# Fitting a Minibinder to SdhE, One Swap at a Time

A glutamate at the end of a helix stands out in this binding site, an acidic side chain beside a stretch of leucines and phenylalanines. It belongs to the target, the FAD assembly factor SdhE from Streptomyces, whose partner here is a helical minibinder of 91 residues.

Target sequence: MRPDNDAGQVLTRDDIMRRLDWASKNRCHKSGDTILAEFRGAGVEDAGVLGDVLQLLELLPADDPAFQD

Starting binder: SPKLAIMIKKVVEFVMNLMKKKLGKVGKKAKKAMKKLLKLAEEMGKKPASPKQIAETVNSLNEFLDIVAKLEKEEDIIKAMESLLKILKAQ

This is the structural model for those sequences.
Amino acid sequence: MRPDNDAGQVLTRDDIMRRLDWASKNRCHKSGDTILAEFRGAGVEDAGVLGDVLQLLELLPADDPAFQD
Amino acid sequence: SPKLAIMIKKVVEFVMNLMKKKLGKVGKKAKKAMKKLLKLAEEMGKKPASPKQIAETVNSLNEFLDIVAKLEKEEDIIKAMESLLKILKAQ
């Protein structure tokens, strides 16, 4: 699965979360929701996963709930 | 920028946890650099990030990277910190 390179610059939140889910399951056998919860909480355990999460979250608007406490 | 603030915080926490796991503790220099980065992240989270705040954070992150690389040559640590630098420099 590839990011929105071919369709332009706008991915929906659902698109980004599906990509996170796919990557999380493929790398870690965890859902994207689980990895996001780990990122927001105690932290992810793998640097590759951390890098993927940072890249995907960078695509979200600055006011996304993921960045709110 | 709450977005940048949480990214900085999580990378710093990741590195700190990995150092504890691999080295048994976090050294004084690394802890001091970490505190500086966390303070910058808190300030950055209050309002849109200025170019000055970005530059200060990049400089501080480079200092932290230098300290960490000297103590632990773990590729995972370097990769995590470089990912954050790339994001900050793209701002």

That glutamate is the target's Glu58. Along the binder's first helix, Lys3 lies against it, Ile6 meets target Phe39 and Phe67, and Met7 covers target Leu54 and Leu57. Binder Lys10 and Phe14 continue this face, while Asp76 and Ile87 approach from the fourth helix and the terminal Gln91 hydrogen-bonds to target Glu58.

Every structure described here, and every gain, loss or tie, is a computed estimate rather than a measurement. Each variant makes one swap in the running best, initially the starting binder, and only improvements are carried forward.

## 1. K3I

Problem: What happens when Lys3, near the start of the binder's first helix, becomes isoleucine?

Solution: The modelled interface deteriorates sharply. Lysine hydrogen-bonds to the backbone of target Glu58 and Leu60 and rests against Glu58, Ala62 and Phe67. An isoleucine side chain cannot make such bonds, which may explain the loss, but the variant cannot be placed reliably enough to describe its contacts.

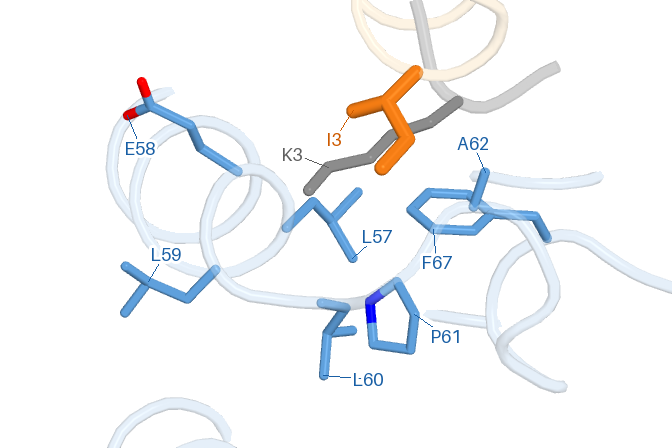
K3I near target Glu58, Leu60, Ala62 and Phe67, with the old side chain gray, the new one orange and target residues blue. Throughout, dashed lines are the polar contacts of just the one model drawn; the text counts only contacts that most of the models share.

## 2. I6V

Problem: How does the binder fare when Ile6, a turn further along, is shortened to valine?

Solution: Predicted binding is stronger, and this variant becomes the running best. Both side chains sit against target Phe39 and Phe67. Valine may settle more comfortably beside these rings while remaining hydrophobic, although the unchanged partners leave the cause open.

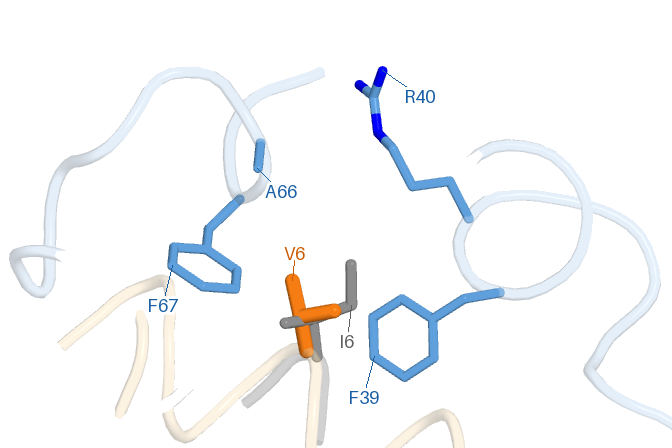
I6V beside target Phe39, Arg40, Ala66 and Phe67.

## 3. F14Y

Problem: Tyrosine adds a hydroxyl to Phe14 in the binder's first helix. What follows?

Solution: The swap weakens predicted binding. Phenylalanine lies against target Asp46, Ala47 and Leu50; tyrosine trades Asp46 for Val44 and hydrogen-bonds to the Ala47 backbone. Packing appears elsewhere, but binder Gln91 loses its bond to target Glu58. Accommodating a polar hydroxyl may cost more than the new bond repays.

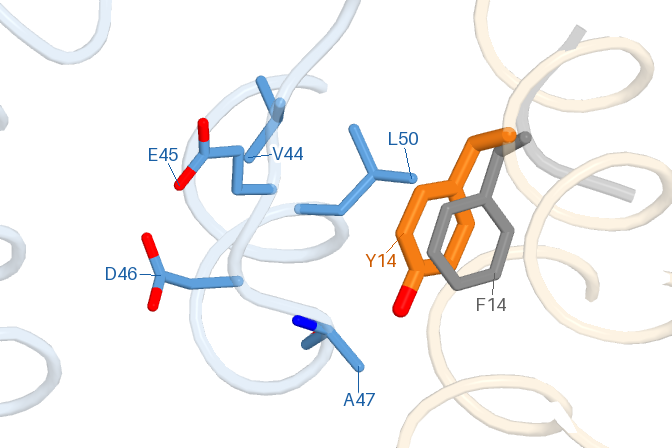
F14Y with target Val44, Asp46, Ala47 and Leu50.

## 4. K3H

Problem: What is the effect of histidine in place of binder Lys3?

Solution: Predicted binding is much weaker. Histidine still touches target Ala62 and Phe67, but the side-chain bonds to the Glu58 and Leu60 backbone disappear, along with packing against Glu58 and a main-chain bond to Ala62. The short, rigid ring probably cannot reach where lysine's flexible amine does.

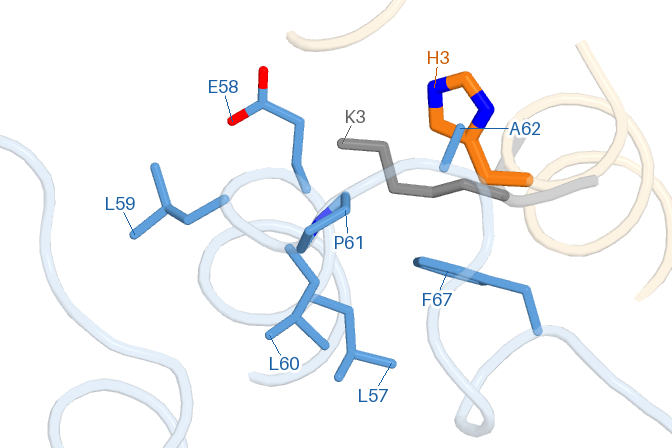
K3H near target Glu58, Leu60, Ala62 and Phe67.

## 5. K86Y

Problem: In the binder's fourth helix, Lys86 becomes tyrosine. How does the interface respond?

Solution: The modelled interface holds about steady, so Lys86 stays. Either residue only grazes target Gln55. So marginal a position seems to offer little to a positive charge or an aromatic ring.

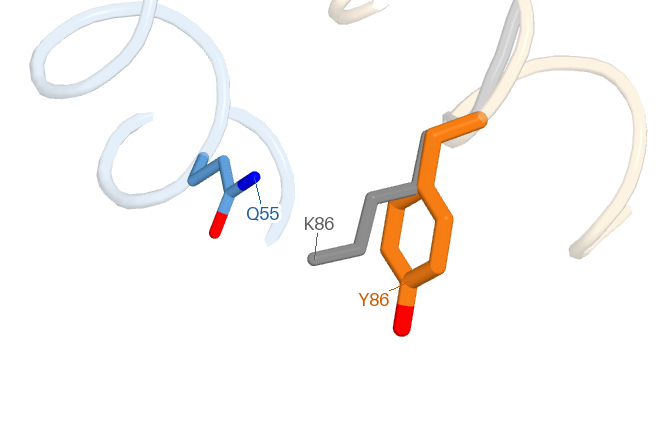
K86Y beside target Gln55.

## 6. P2A

Problem: What does alanine do in place of Pro2, at the head of the binder's first helix?

Solution: The modelled interface deteriorates. Proline brushes target Ala62, Phe67 and Gln68, whereas alanine has no lasting contact. Further away, binder Val11, Asp76 and Ala80 gain packing, but Phe14 leaves target Asp46 and binder Gln91 loses its hydrogen bond. Proline's light touch may help seat the helix.

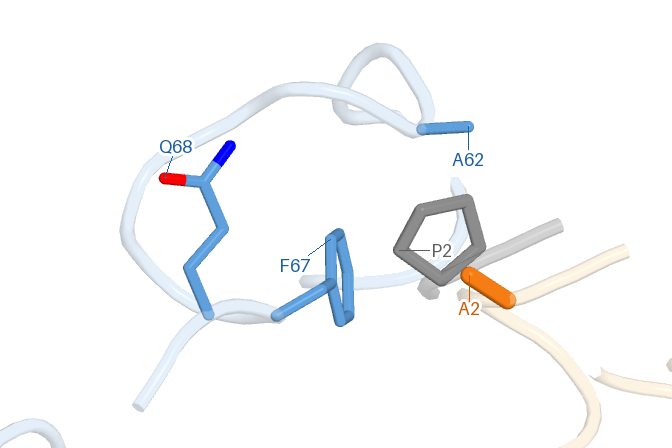
P2A with target Ala62, Phe67 and Gln68.

## 7. V6A

Problem: Binder Val6 is shortened again, to alanine. Which way does the prediction move?

Solution: Predicted binding becomes far weaker. Alanine still meets target Phe39 and Phe67, but a lone methyl group presumably covers too little of their rings. Binder Phe14 also parts from target Asp46, and binder Gln91 from target Glu58.

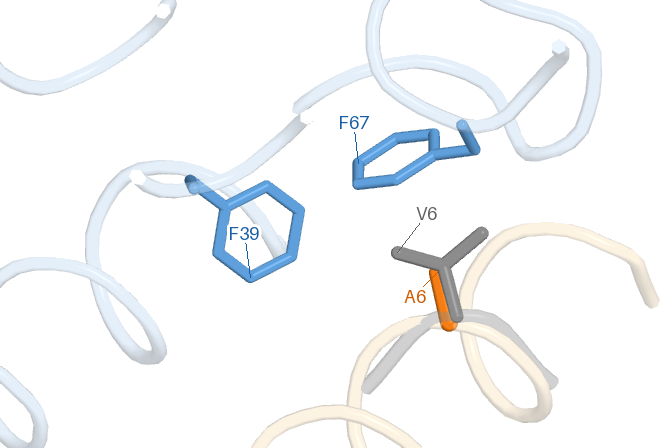
V6A beside target Phe39 and Phe67.

## 8. P2E

Problem: How does a negatively charged glutamate compare with binder Pro2?

Solution: It gives weaker predicted binding. Proline's faint contacts vanish, and the changes elsewhere match those seen with alanine. Glutamate usually suits the start of a helix, so the shared pattern suggests that losing the nonpolar touch matters more than adding charge.

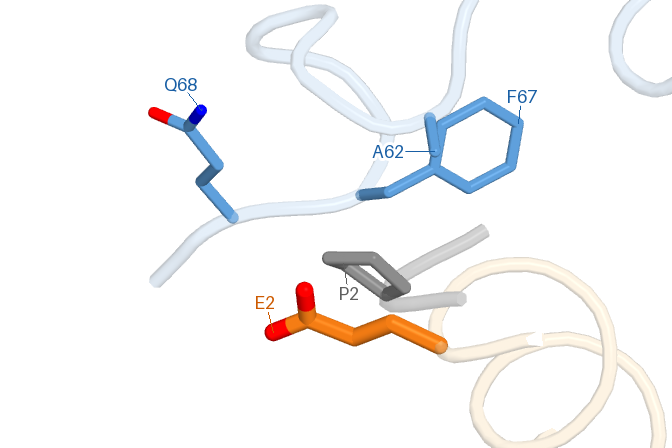
P2E near target Ala62, Phe67 and Gln68.

## 9. V11A

Problem: What comes of swapping Val11, midway along the binder's first helix, for alanine?

Solution: The modelled interface deteriorates. Valine only skims target Leu50 and Leu54, while alanine actually settles against Leu54. However, binder Met7 loses target Leu57, binder Gln91 loses its bond, and Phe14 picks up target Val44 and Glu45. Valine may act as a spacer that keeps its neighbours aligned.

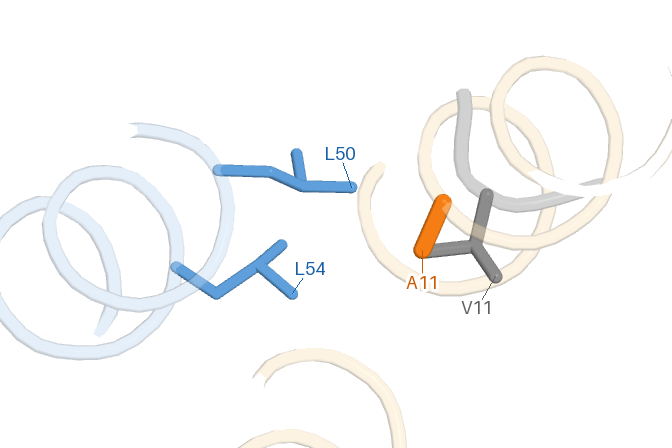
V11A with target Leu50 and Leu54.

## 10. K3N

Problem: Asparagine is a neutral hydrogen-bond donor. How does it perform in place of binder Lys3?

Solution: Predicted binding is weaker, though the drop is smaller than with isoleucine or histidine. Asparagine keeps contact with target Ala62 and Phe67 but makes none of lysine's bonds to the target backbone. Together, these swaps suggest that the position needs length and a charged tip.

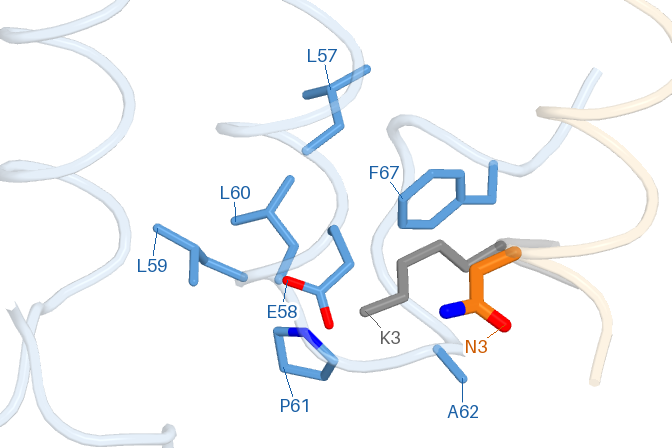
K3N beside target Glu58, Leu60, Ala62 and Phe67.

## 11. D76S

Problem: What happens when serine replaces Asp76 in the binder's fourth helix?

Solution: The modelled interface deteriorates greatly. Both residues touch target Ala47, so local contacts do not explain the result. Elsewhere, binder Val11 gains target Leu54 and binder Gln91 loses its bond. Aspartate might stabilize its own helix or supply a useful charge.

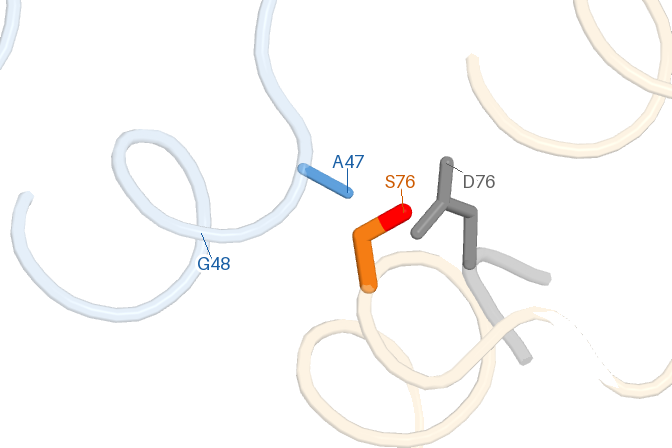
D76S near target Ala47 and Gly48.

## 12. K10Q

Problem: Lys10 in the binder's first helix becomes glutamine, also long and polar. What is the result?

Solution: Much weaker binding is predicted. Lysine hydrogen-bonds to the backbone of target Phe39, Arg40 and Gly41; glutamine keeps the Phe39 and Gly41 bonds but loses Arg40 altogether. Binder Met7, Phe14 and Gln91 shed contacts too. A target helix ends here, and its exposed carbonyl oxygens probably favor a positive amine over a neutral amide.

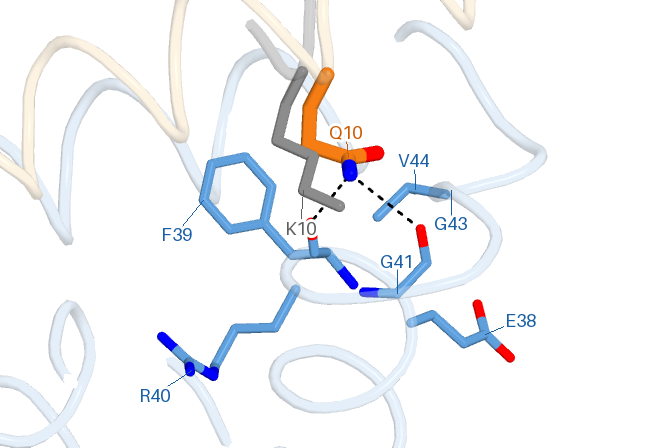
K10Q with target Phe39, Arg40 and Gly41.

## 13. V6F

Problem: How does the interface respond when binder Val6 grows into phenylalanine?

Solution: The modelled interface improves, and Phe6 is carried into the running best. The ring retains target Phe39 and Phe67 and also reaches Arg40, while binder Lys3 gains a salt bridge with target Glu58. Since valine outperforms the larger isoleucine, shape probably matters alongside size, with a flat ring suiting these aromatic neighbours.

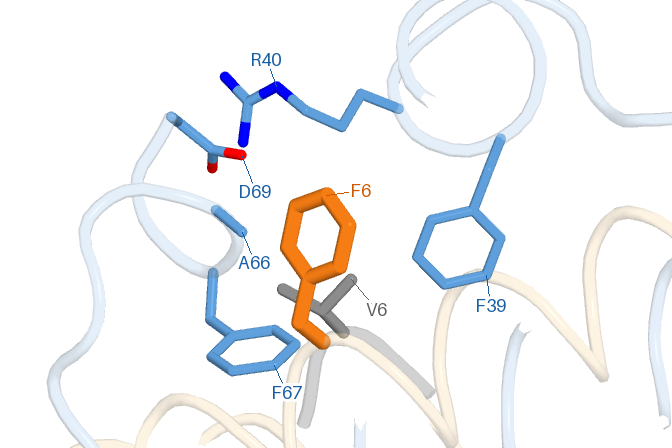
V6F beside target Phe39, Arg40 and Phe67.

## 14. M19I

Problem: What does isoleucine do in place of Met19, late in the binder's first helix?

Solution: Predicted binding is far weaker. Neither residue keeps in contact with the target, yet binder Lys3 loses its main-chain bond to target Ala62, binder Lys79 leaves target Ala47, and binder Gln91 releases target Glu58. The effect looks indirect: branching near the backbone may disturb how the binder's helices fit together.

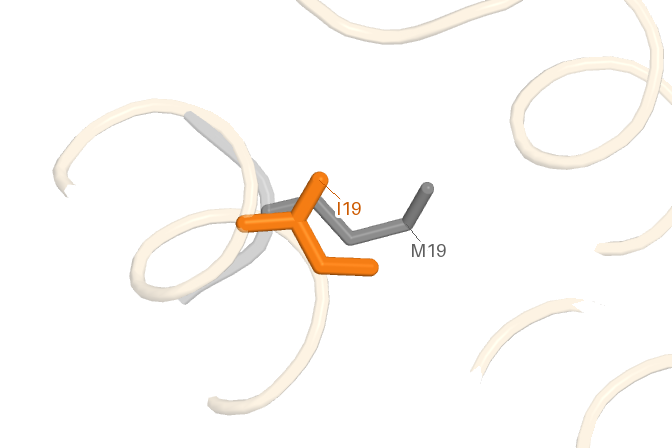
M19I, with no target residue near enough to be drawn.

## 15. P2M

Problem: Binder Pro2 becomes a long, flexible methionine. How does this variant compare?

Solution: Predicted binding is essentially unchanged, and Pro2 remains. Methionine rests against target Gln68, replacing proline's glancing contacts along that loop. This may compensate for losing proline in a way that alanine and glutamate, which find no steady partner, do not.

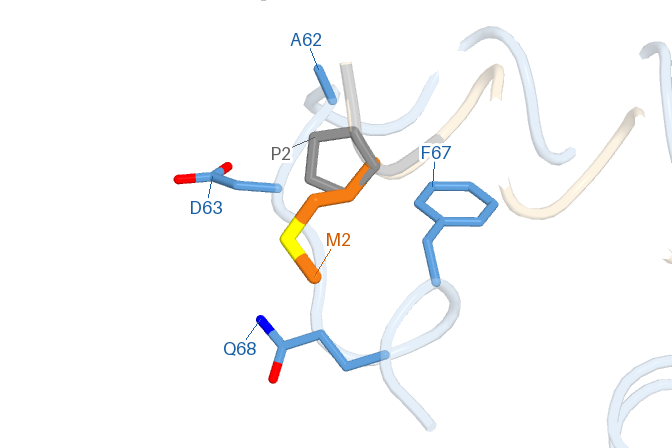
P2M near target Ala62, Asp63, Phe67 and Gln68.

## 16. F14N

Problem: What follows when the binder's aromatic Phe14 becomes a small, polar asparagine?

Solution: The modelled interface comes out about even, so Phe14 stays. The binder shifts, and asparagine gives up target Asp46 and Ala47, bonds to the Phe39 and Val44 backbone, and lies against Phe39 and Leu50. Binder Val11, Asn17 and Leu18 gain contacts, while Lys3 loses its salt bridge and main-chain bond and Met7 leaves target Glu58. Gains at one end of the helix appear to offset losses at the other.

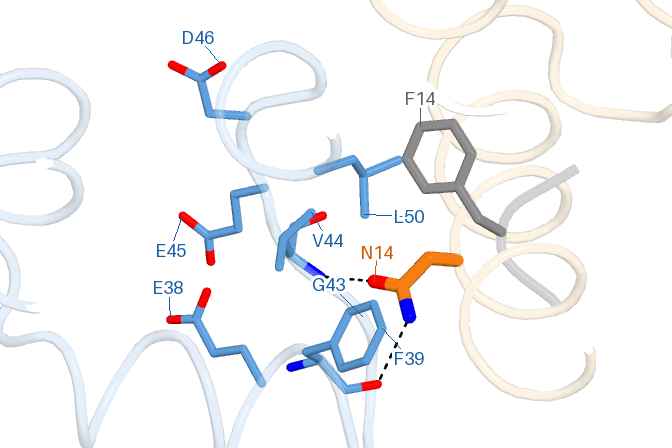
F14N with target Phe39, Val44, Asp46 and Leu50.

## 17. F6K

Problem: What is the effect of a positively charged lysine in place of binder Phe6?

Solution: The modelled interface deteriorates severely. Lysine keeps the ring's packing partners and adds a hydrogen bond to the target's Arg40 backbone and a salt bridge with its Asp69. Meanwhile, binder Lys10 loses its own bond to that backbone, and Lys3 loses its salt bridge and main-chain bond. The newcomer may compete with these lysines while covering the aromatic patch poorly.

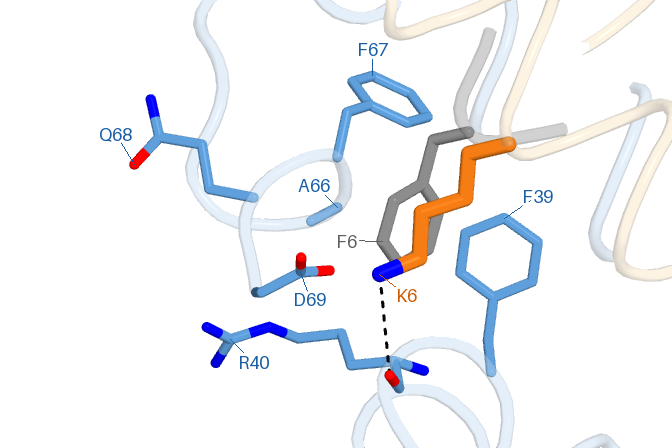
F6K beside target Phe39, Arg40, Phe67 and Asp69.

## 18. F6H

Problem: Histidine offers a smaller, more polar ring than binder Phe6. How does it fare?

Solution: Predicted binding is much weaker. Histidine still meets target Phe39, Arg40 and Phe67 and adds a bond to the Phe39 backbone, but binder Lys3, Lys79 and Gln91 each lose an interaction. As with lysine, burying a polar group here probably costs more than its bonding returns.

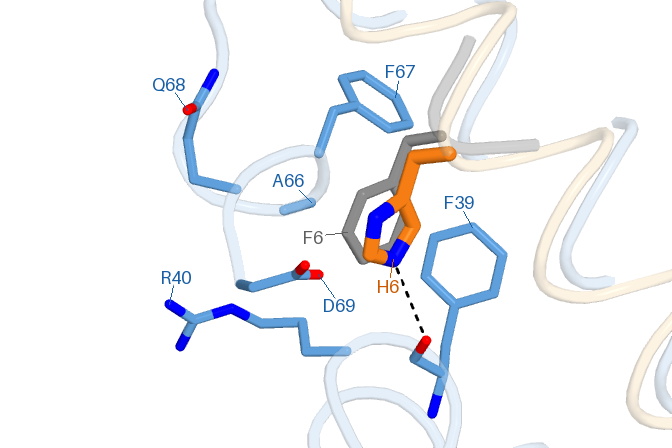
F6H near target Phe39, Arg40 and Phe67.

## What the target wants

The overall best is the V6F variant. It differs from the start only by I6F, reached by way of valine, and its predicted binding is far stronger, with a confidently modelled interface.

Final binder: SPKLAFMIKKVVEFVMNLMKKKLGKVGKKAKKAMKKLLKLAEEMGKKPASPKQIAETVNSLNEFLDIVAKLEKEEDIIKAMESLLKILKAQ

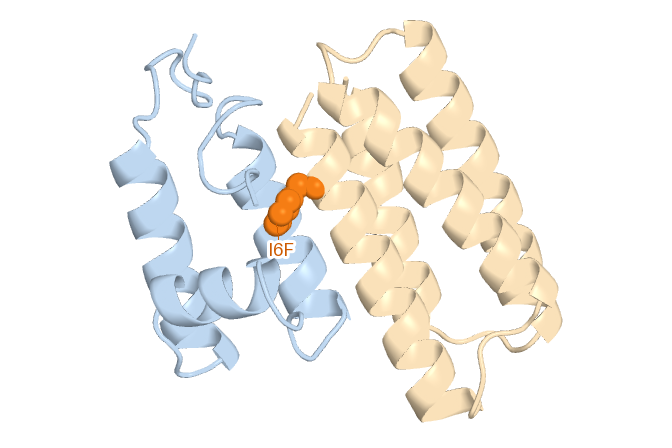
The whole final complex, with the target pale blue, the binder pale orange and the changed side chain, Phe6, as orange spheres.

The predictions favor a hydrophobic helix face flanked by lysines. At binder position 6, phenylalanine does best against target Phe39, Arg40 and Phe67, while alanine, lysine and histidine do badly. Binder Lys3 and Lys10 appear to need their long, positive side chains to reach the backbone where target helices end, around Glu58 and Arg40 respectively.

Binder Phe14 suits the surface around target Leu50 better than tyrosine does, though asparagine matches it in a shifted arrangement. Binder Met7 and Ile87 cover target Leu54, and binder Lys9 pairs with target Asp69, but no variant tests these positions.

Around the edges, the predictions favor keeping the binder's Val11, Met19 and Asp76, with proline or methionine at position 2, while position 86 tolerates tyrosine. They discourage trading hydrophobic cover at position 6 for extra polar bonds, and assuming that a residue is free to change because it makes little contact with the target.